The binder covers a largely helical surface of a bacterial MmcQ/YjbR family DNA-binding protein, where leucines and valines lie among acidic side chains. It is a 66-residue minibinder that lays two helices against this patch. All structures and effects described here come from computation, not from experiment.

Target sequence: MRVVEARRLLLKLSNVTEGRSYGMPSFLLNGRFLARFRDDDTVLVLQLATISERDVLMELDPRAFFFTEHYRDYPAVLVRLAEVARPLLIDVVTEAWRHVASLPPPRPRKKPARGRKRGERSRGRDSHSEGRG

Starting binder: PLTLEEKLAIIERAYEAAMSLARSLFRRSGDYSREGTERVSFFSRIIRNHHRYAIRQAKEEDAAAQ

Folding the sequences together gives this model.
Amino acid sequence: MRVVEARRLLLKLSNVTEGRSYGMPSFLLNGRFLARFRDDDTVLVLQLATISERDVLMELDPRAFFFTEHYRDYPAVLVRLAEVARPLLIDVVTEAWRHVASLPPPRPRKKPARGRKRGERSRGRDSHSEGRG
Amino acid sequence: PLTLEEKLAIIERAYEAAMSLARSLFRRSGDYSREGTERVSFFSRIIRNHHRYAIRQAKEEDAAAQ
């Protein structure tokens, strides 16, 4: 699947917006991480409910689904966009969306402990990706 | 290049392995709540849908090569 097609798929889902998560461009659902592209837009990182679901997808199509050591203990799957079947990605993204949509509202972000950072909001036009929970 | 029969065998093995793993992990999780049961049901459906798609794609590719 081409990256432009995958972006369109994600942005068609209800309440999905583009924003940032941990300083990286991401797709968010109700302020929570849903997905991001990496590796020059060749890989999609997708939030899952459990690590077990990643294991099932990797068993189903190991060419398309994988993880790196960074994600070993985090319930996310990495998807090679060039290898994944379009209907399979649509189904998996839809299920990931349903899972994240079912989560309770996120907690508000905490400010750094040092008080000198109260002016940080005045410089940003990056609106709501950082969690208004 | 793989024959149609060889492609279908690979597709069948992937289906059986993924479905077996999904059932095993559900039993180990012990999550028999509505949410846990629904999640396993969704994944079982995803695996079955992909199985049908993969078979159709293999047959279409084989026919186009004839």
């Amino acid at each position: 699947m081409r990256v432009v097609e995958a972006r369109r798929l994600l942005l068609k889902l209800s309440n999905v917006t583009e924003g940032r998560s941990y300083g990286m461009p991401s797709f968010l659902l109700n302020g929570r991480f849903l997905a991001r592209f990496r590796d020059d837009d060749t890989v999609l990182v997708l939030q899952l409910a459990t690590i077990s679901e990643r294991d099932v997808l990797m068993e189903l199509d190991p060419r398309a689904f994988f993880f790196t050591e960074h994600y070993r203990d985090y319930p996310a799957v990495l998807v090679r966009l060039a290898e994944v079947a379009r209907p399979l990605l649509i189904d998996v993204v839809t299920e990931a969306w349903r899972h994240v949509a079912s989560l309770p509202p996120p907690r508000p972000r905490k400010k750094p402990a040092r008080g000198r950072k109260r002016g940080e909001r005045s410089r940003g036009r990056d609106s709501h990706s950082e969690g208004r929970g | 290049p793989l024959t149609l029969e060889e492609k279908l065998a690979i597709i069948e093995r992937a289906y059986e392995a993924a479905m077996s793993l999904a059932r095993s992990l559900f039993r180990r999780s012990g999550d028999y709540s509505r949410e846990g049961t629904e999640r396993v049901s969704f994944f079982s459906r995803i695996i079955r849908n992909h199985h049908r798609y993969a078979i159709r794609q293999a047959k279409e590719e084989d026919a186009a090569a004839q």

The binder's first helix runs along target residues S52 to L60. Its second helix shares that stretch and also reaches target A49 and A85 to R98. Each variant is built on and compared with the reference, the best design so far, initially the starting binder.

## Variant 1: position 50

With H to E at position 50, the predicted hold on the target is far looser than the reference's. H50, on the second helix, rests against target L60 and L88, whereas the variant has no reliable binding pose. A negative charge probably sits poorly beside these leucines.

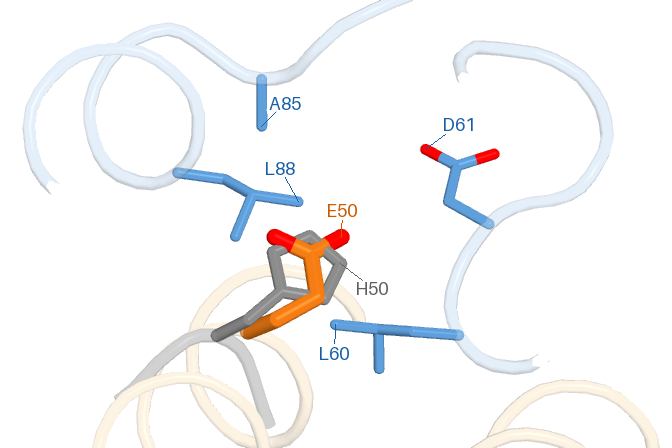
H to E at position 50, with the old side chain gray, the new one orange and target L60, D61, A85 and L88 blue. Dashes in these pictures mark polar contacts in a single prediction; the discussion ignores those that don't recur across predictions.

## Variant 2: position 39

Change R to L at position 39 and the design is predicted to be a much weaker binder. R39, on the second helix, touches target A49 and forms a salt bridge with target E53. With leucine, no dependable complex emerges, suggesting that arginine's charge or reach matters here.

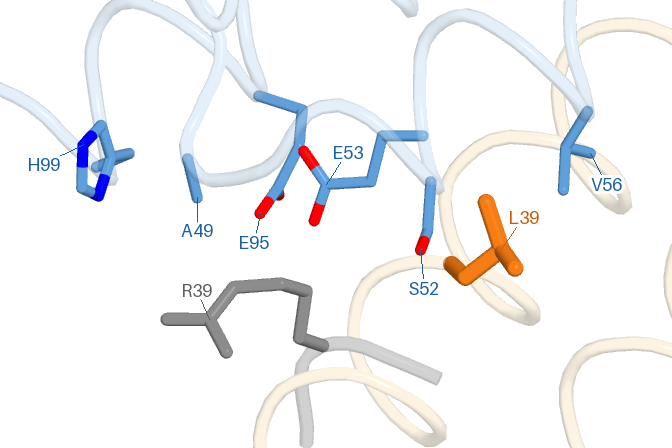
R to L at position 39, overlaid on the reference pose near target A49, E53 and E95.

## Variant 3: position 21

Under L to F at position 21, modelled binding is far worse. This first-helix residue keeps its contacts with target D55 and V56 and adds E59. However, binder A17 loses target E59, and binder R45 approaches the like-charged target R98. The larger ring may shift how the binder sits.

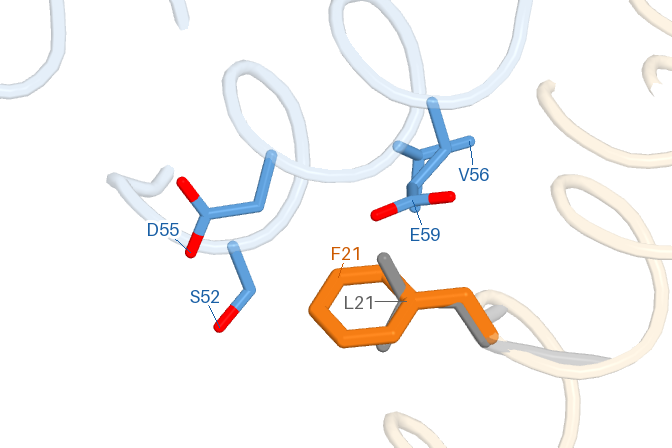
L to F at position 21, beside target D55, V56 and E59.

## Variant 4: positions 14 and 47

As for A to S at position 14 with I to W at position 47, the design is expected to bind far worse. Binder A14 only grazes the target, while I47 fits against target V56 and L60. The variant cannot be placed with confidence. Crowding by tryptophan is plausible, though neither mutation is tested alone.

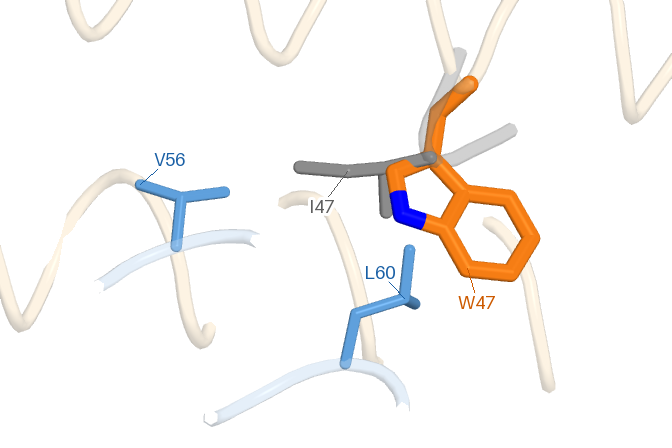
I to W at position 47, facing target V56 and L60.

## Variant 5: positions 14 and 18

The computed affinity with A to R at position 14 and A to Y at position 18 trails the reference's by a wide margin. Both sit on the first helix, where A18 meets target L60. No convincing pose remains, perhaps because one or both large side chains hold the helix away.

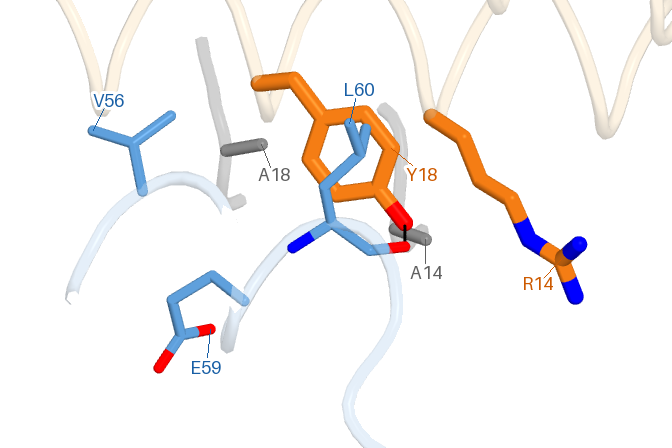
A to R at position 14 and A to Y at position 18, near target V56, E59 and L60.

## Variant 6: position 53

Carrying Y to W at position 53, the binder roughly matches the reference in predicted binding. Either ring on the second helix lies against target A85 and P87, so the larger one seems to add little. Tyrosine stays.

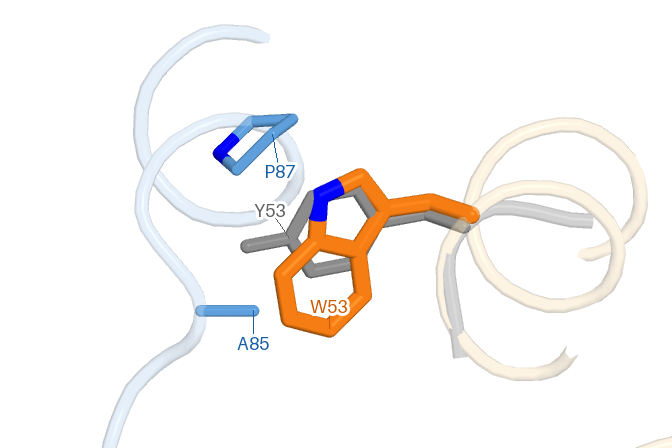
Y to W at position 53, beside target A85 and P87.

## Variant 7: positions 42 and 50

With F to N at position 42 and H to E at position 50, the modelled hold is far looser. In the reference, F42 leans on target E95 and R98, and H50 on target L60 and L88. The variant finds no trustworthy pose, as with E50 alone, so the glutamate could account for the loss.

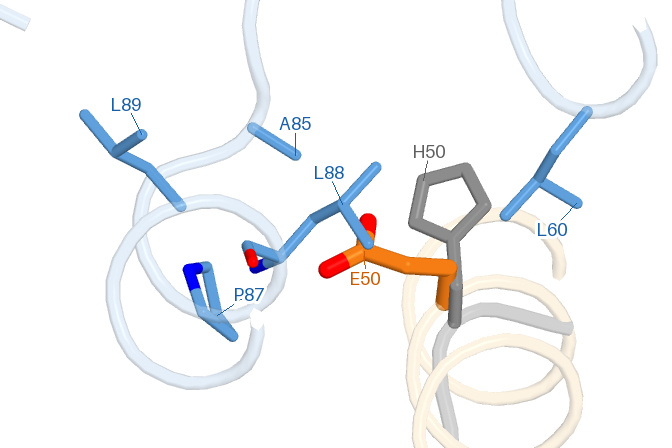
H to E at position 50, overlaid on the reference pose near target L60, P87 and L88.

## Variant 8: position 42

Change F to N at position 42 alone and the prediction is a stronger binder. N42, on the second helix, gives up the ring's contact with target R98 but still touches target E95 and now hydrogen bonds to it. An amide likely suits this charged spot better than a nonpolar ring. The gain comes even though binder R45 draws near target R98, and it shows how a paired test can hide a useful mutation. This variant becomes the reference.

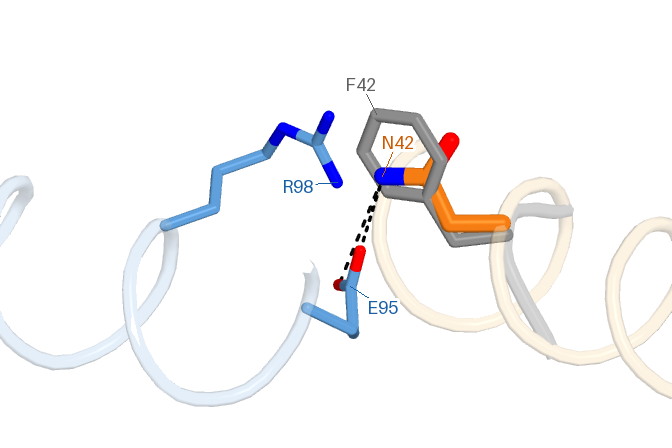
F to N at position 42, facing target E95 and R98.

## Variant 9: position 22

Under A to Y at position 22, predicted binding is worse. Both side chains reach target V56 from the first helix, but other contacts move. Binder F43 trades target E95 for V56, binder A17 leaves target E59, and binder R39 loses its salt bridge. Tyrosine may be too bulky to fit comfortably.

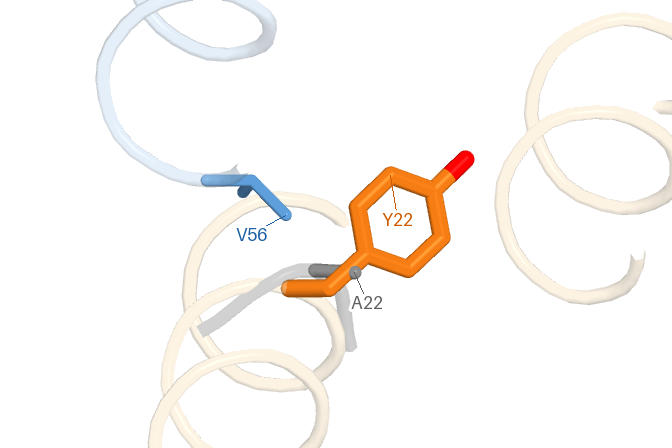
A to Y at position 22, beside target V56.

## Variant 10: positions 14 and 46

As for A to K at position 14 with I to Y at position 46, the design binds far worse in the model. I46, on the second helix, nestles against target D91, V92 and E95, while A14 is peripheral. The variant has no well-defined pose. Tyrosine may overfill the site, but lysine could also contribute.

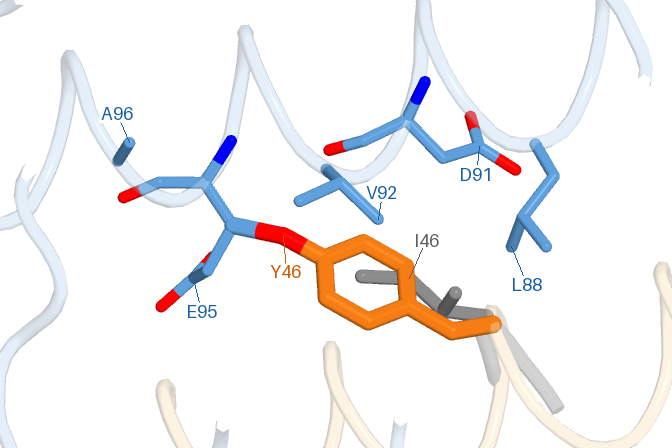
I to Y at position 46, among target L88, D91, V92 and E95.

## Variant 11: position 45

The predicted affinity with R to M at position 45 about equals the reference's. The mutation removes a second-helix positive charge near target R98, and methionine makes no lasting target contact. Any repulsion between the arginines appears to cost little, and R45 stays.

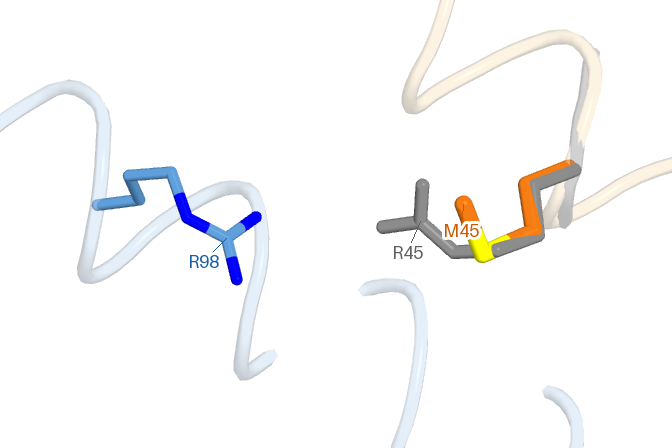
R to M at position 45, near target R98.

## Variant 12: positions 22 and 43

Carrying A to L at position 22 and F to M at position 43, the binder outperforms the reference in predicted binding. L22 keeps the contact with target V56. M43, on the second helix, retains target E53 and L57 and exchanges E95 for V56. Nonpolar chains from both helices may now fit more snugly around that valine, though neither mutation can be credited alone. The salt bridge from binder R39 to target E53 disappears, so it seems dispensable here. Both mutations join N42 in the new reference.

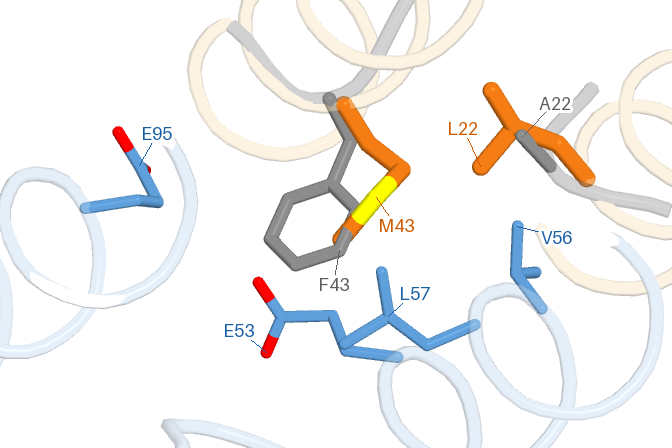
A to L at position 22 and F to M at position 43, with target E53, V56, L57 and E95.

## Variant 13: position 25

With L to Y at position 25, the computed hold is neither clearly firmer nor looser. L25, on the first helix, touches target S52. Tyrosine also reaches target D55 and V56 and hydrogen bonds to D55, yet these extra contacts bring no evident gain. Leucine stays.

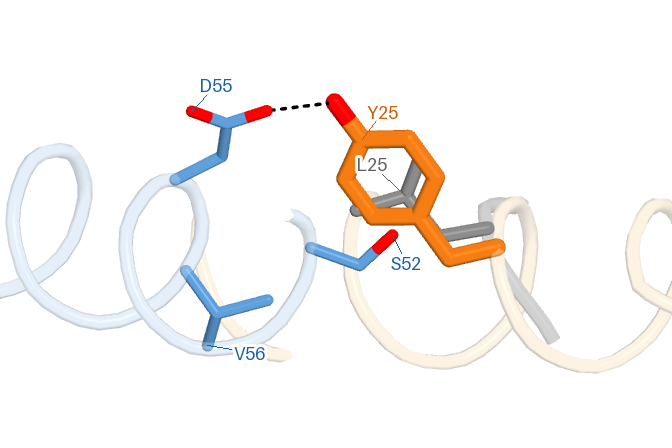
L to Y at position 25, beside target S52, D55 and V56.

## Variant 14: positions 18 and 46

Change A to K at position 18 and I to M at position 46, and a much weaker binder is expected. A18 adjoins target L60, and I46 meets target D91, V92 and E95, but the variant lacks a credible pose. Lysine may fit badly against the leucine, although methionine's share is unknown.

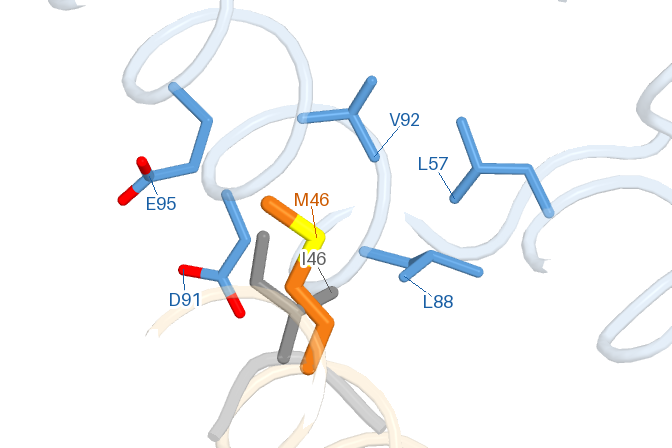
I to M at position 46, among target L57, D91, V92 and E95.

## Variant 15: positions 17 and 50

Under A to G at position 17 and H to E at position 50, modelled binding is far worse. Binder A17 normally touches target E59, and H50 the target's L60 and L88. Once again, a design with E50 cannot be reliably positioned. Glycine may also destabilize the first helix.

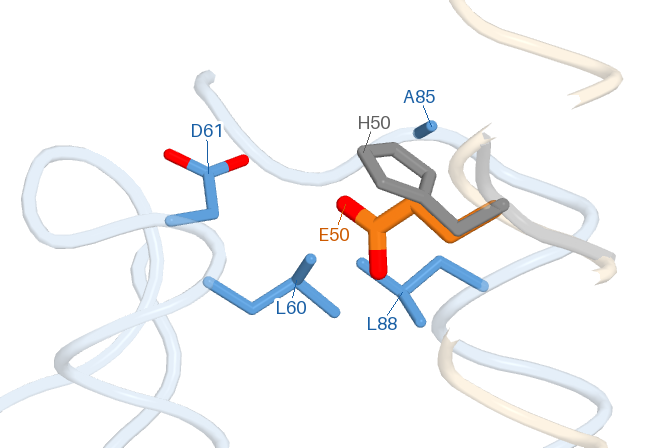
H to E at position 50, overlaid on the reference pose near target L60, D61 and L88.

## Variant 16: position 14

As for A to N at position 14, the design is predicted to bind about as well as before. Asparagine rests on target L60, which alanine only brushes, while contact with target E59 passes from binder L21 to A18. These small shifts seem to balance, and alanine stays.

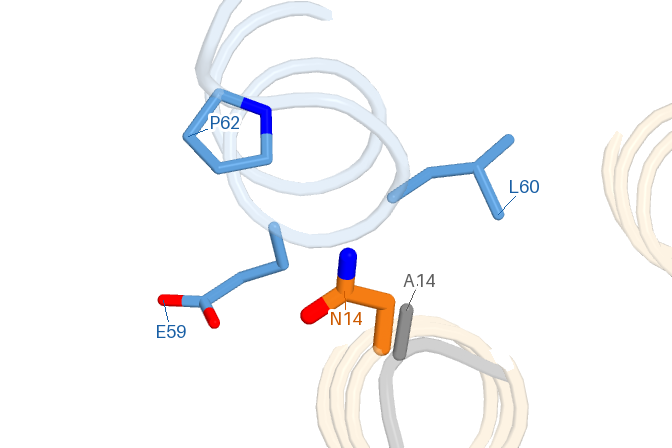
A to N at position 14, near target E59, L60 and P62.

## Variant 17: positions 42 and 53

The modelled affinity with N to W at position 42 and Y to I at position 53 trails the reference's. W42 lies against target E95 and R98 without asparagine's hydrogen bond. I53 keeps target P87 but loses A85. Either loss could explain the decline.

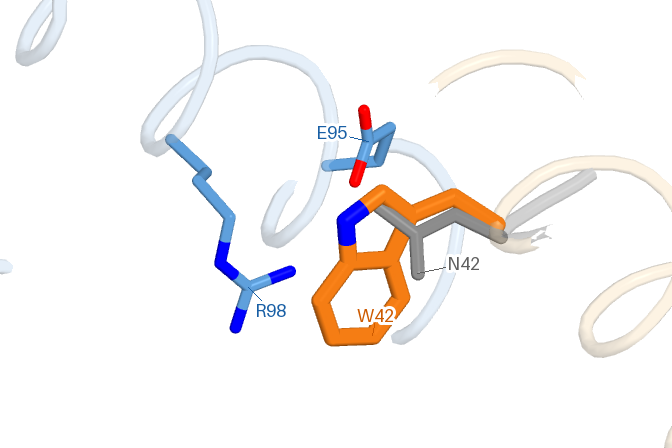
N to W at position 42, facing target E95 and R98.

## Variant 18: positions 22 and 47

Carrying L to I at position 22 and I to L at position 47, the binder underperforms the reference in predicted binding. Both positions still touch target V56, and position 47 still meets target L60. The contacts do not explain the drop, though side-chain branching may matter.

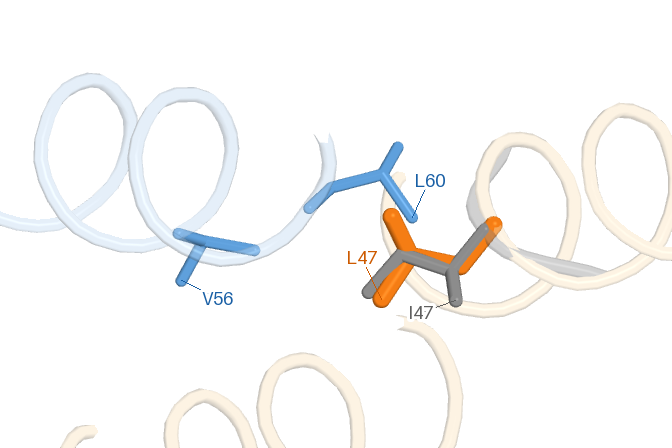
I to L at position 47, beside target V56 and L60.

## Variant 19: position 49

With N to H at position 49, the expected hold is essentially unchanged. Both side chains hydrogen bond from the second helix to target D91, so they appear interchangeable. Asparagine stays.

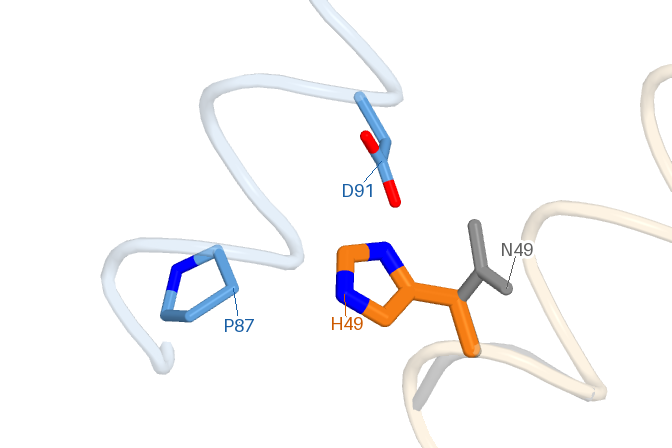
N to H at position 49, near target P87 and D91.

## What the target asks of a binder

The best design is variant 12, with A to L at position 22, F to N at position 42 and F to M at position 43. It is predicted to bind far better than the starting binder, through a confidently modelled interface.

Final binder: PLTLEEKLAIIERAYEAAMSLLRSLFRRSGDYSREGTERVSNMSRIIRNHHRYAIRQAKEEDAAAQ

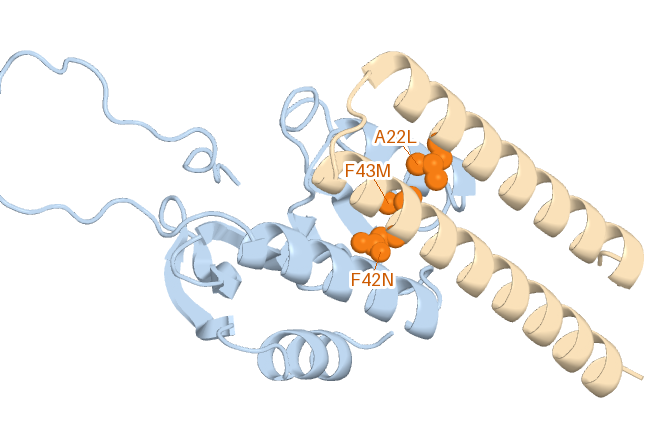
The final complex, with the target pale blue, the binder pale orange and the side chains that differ from the start as orange spheres.

The predictions favor closely fitted nonpolar side chains over target V56, L57 and L60, supplied by binder A18, L21, L22, M43 and I47, with I46 against target V92. They also favor histidine over glutamate at binder position 50, and arginine over leucine at 39. Toward the acidic target residues D91 and E95, they favor hydrogen-bonding side chains: asparagine or histidine at 49 and asparagine at 42. Tyrosine and tryptophan serve about equally at 53, and positions 14, 25 and 45 tolerate some change.

The clearest things to avoid are glutamate at 50, leucine at 39, phenylalanine at 21 and tyrosine at 22. Large side chains at 18 and aromatic ones at 46 or 47 also look unfavorable, though that evidence comes only from paired mutations.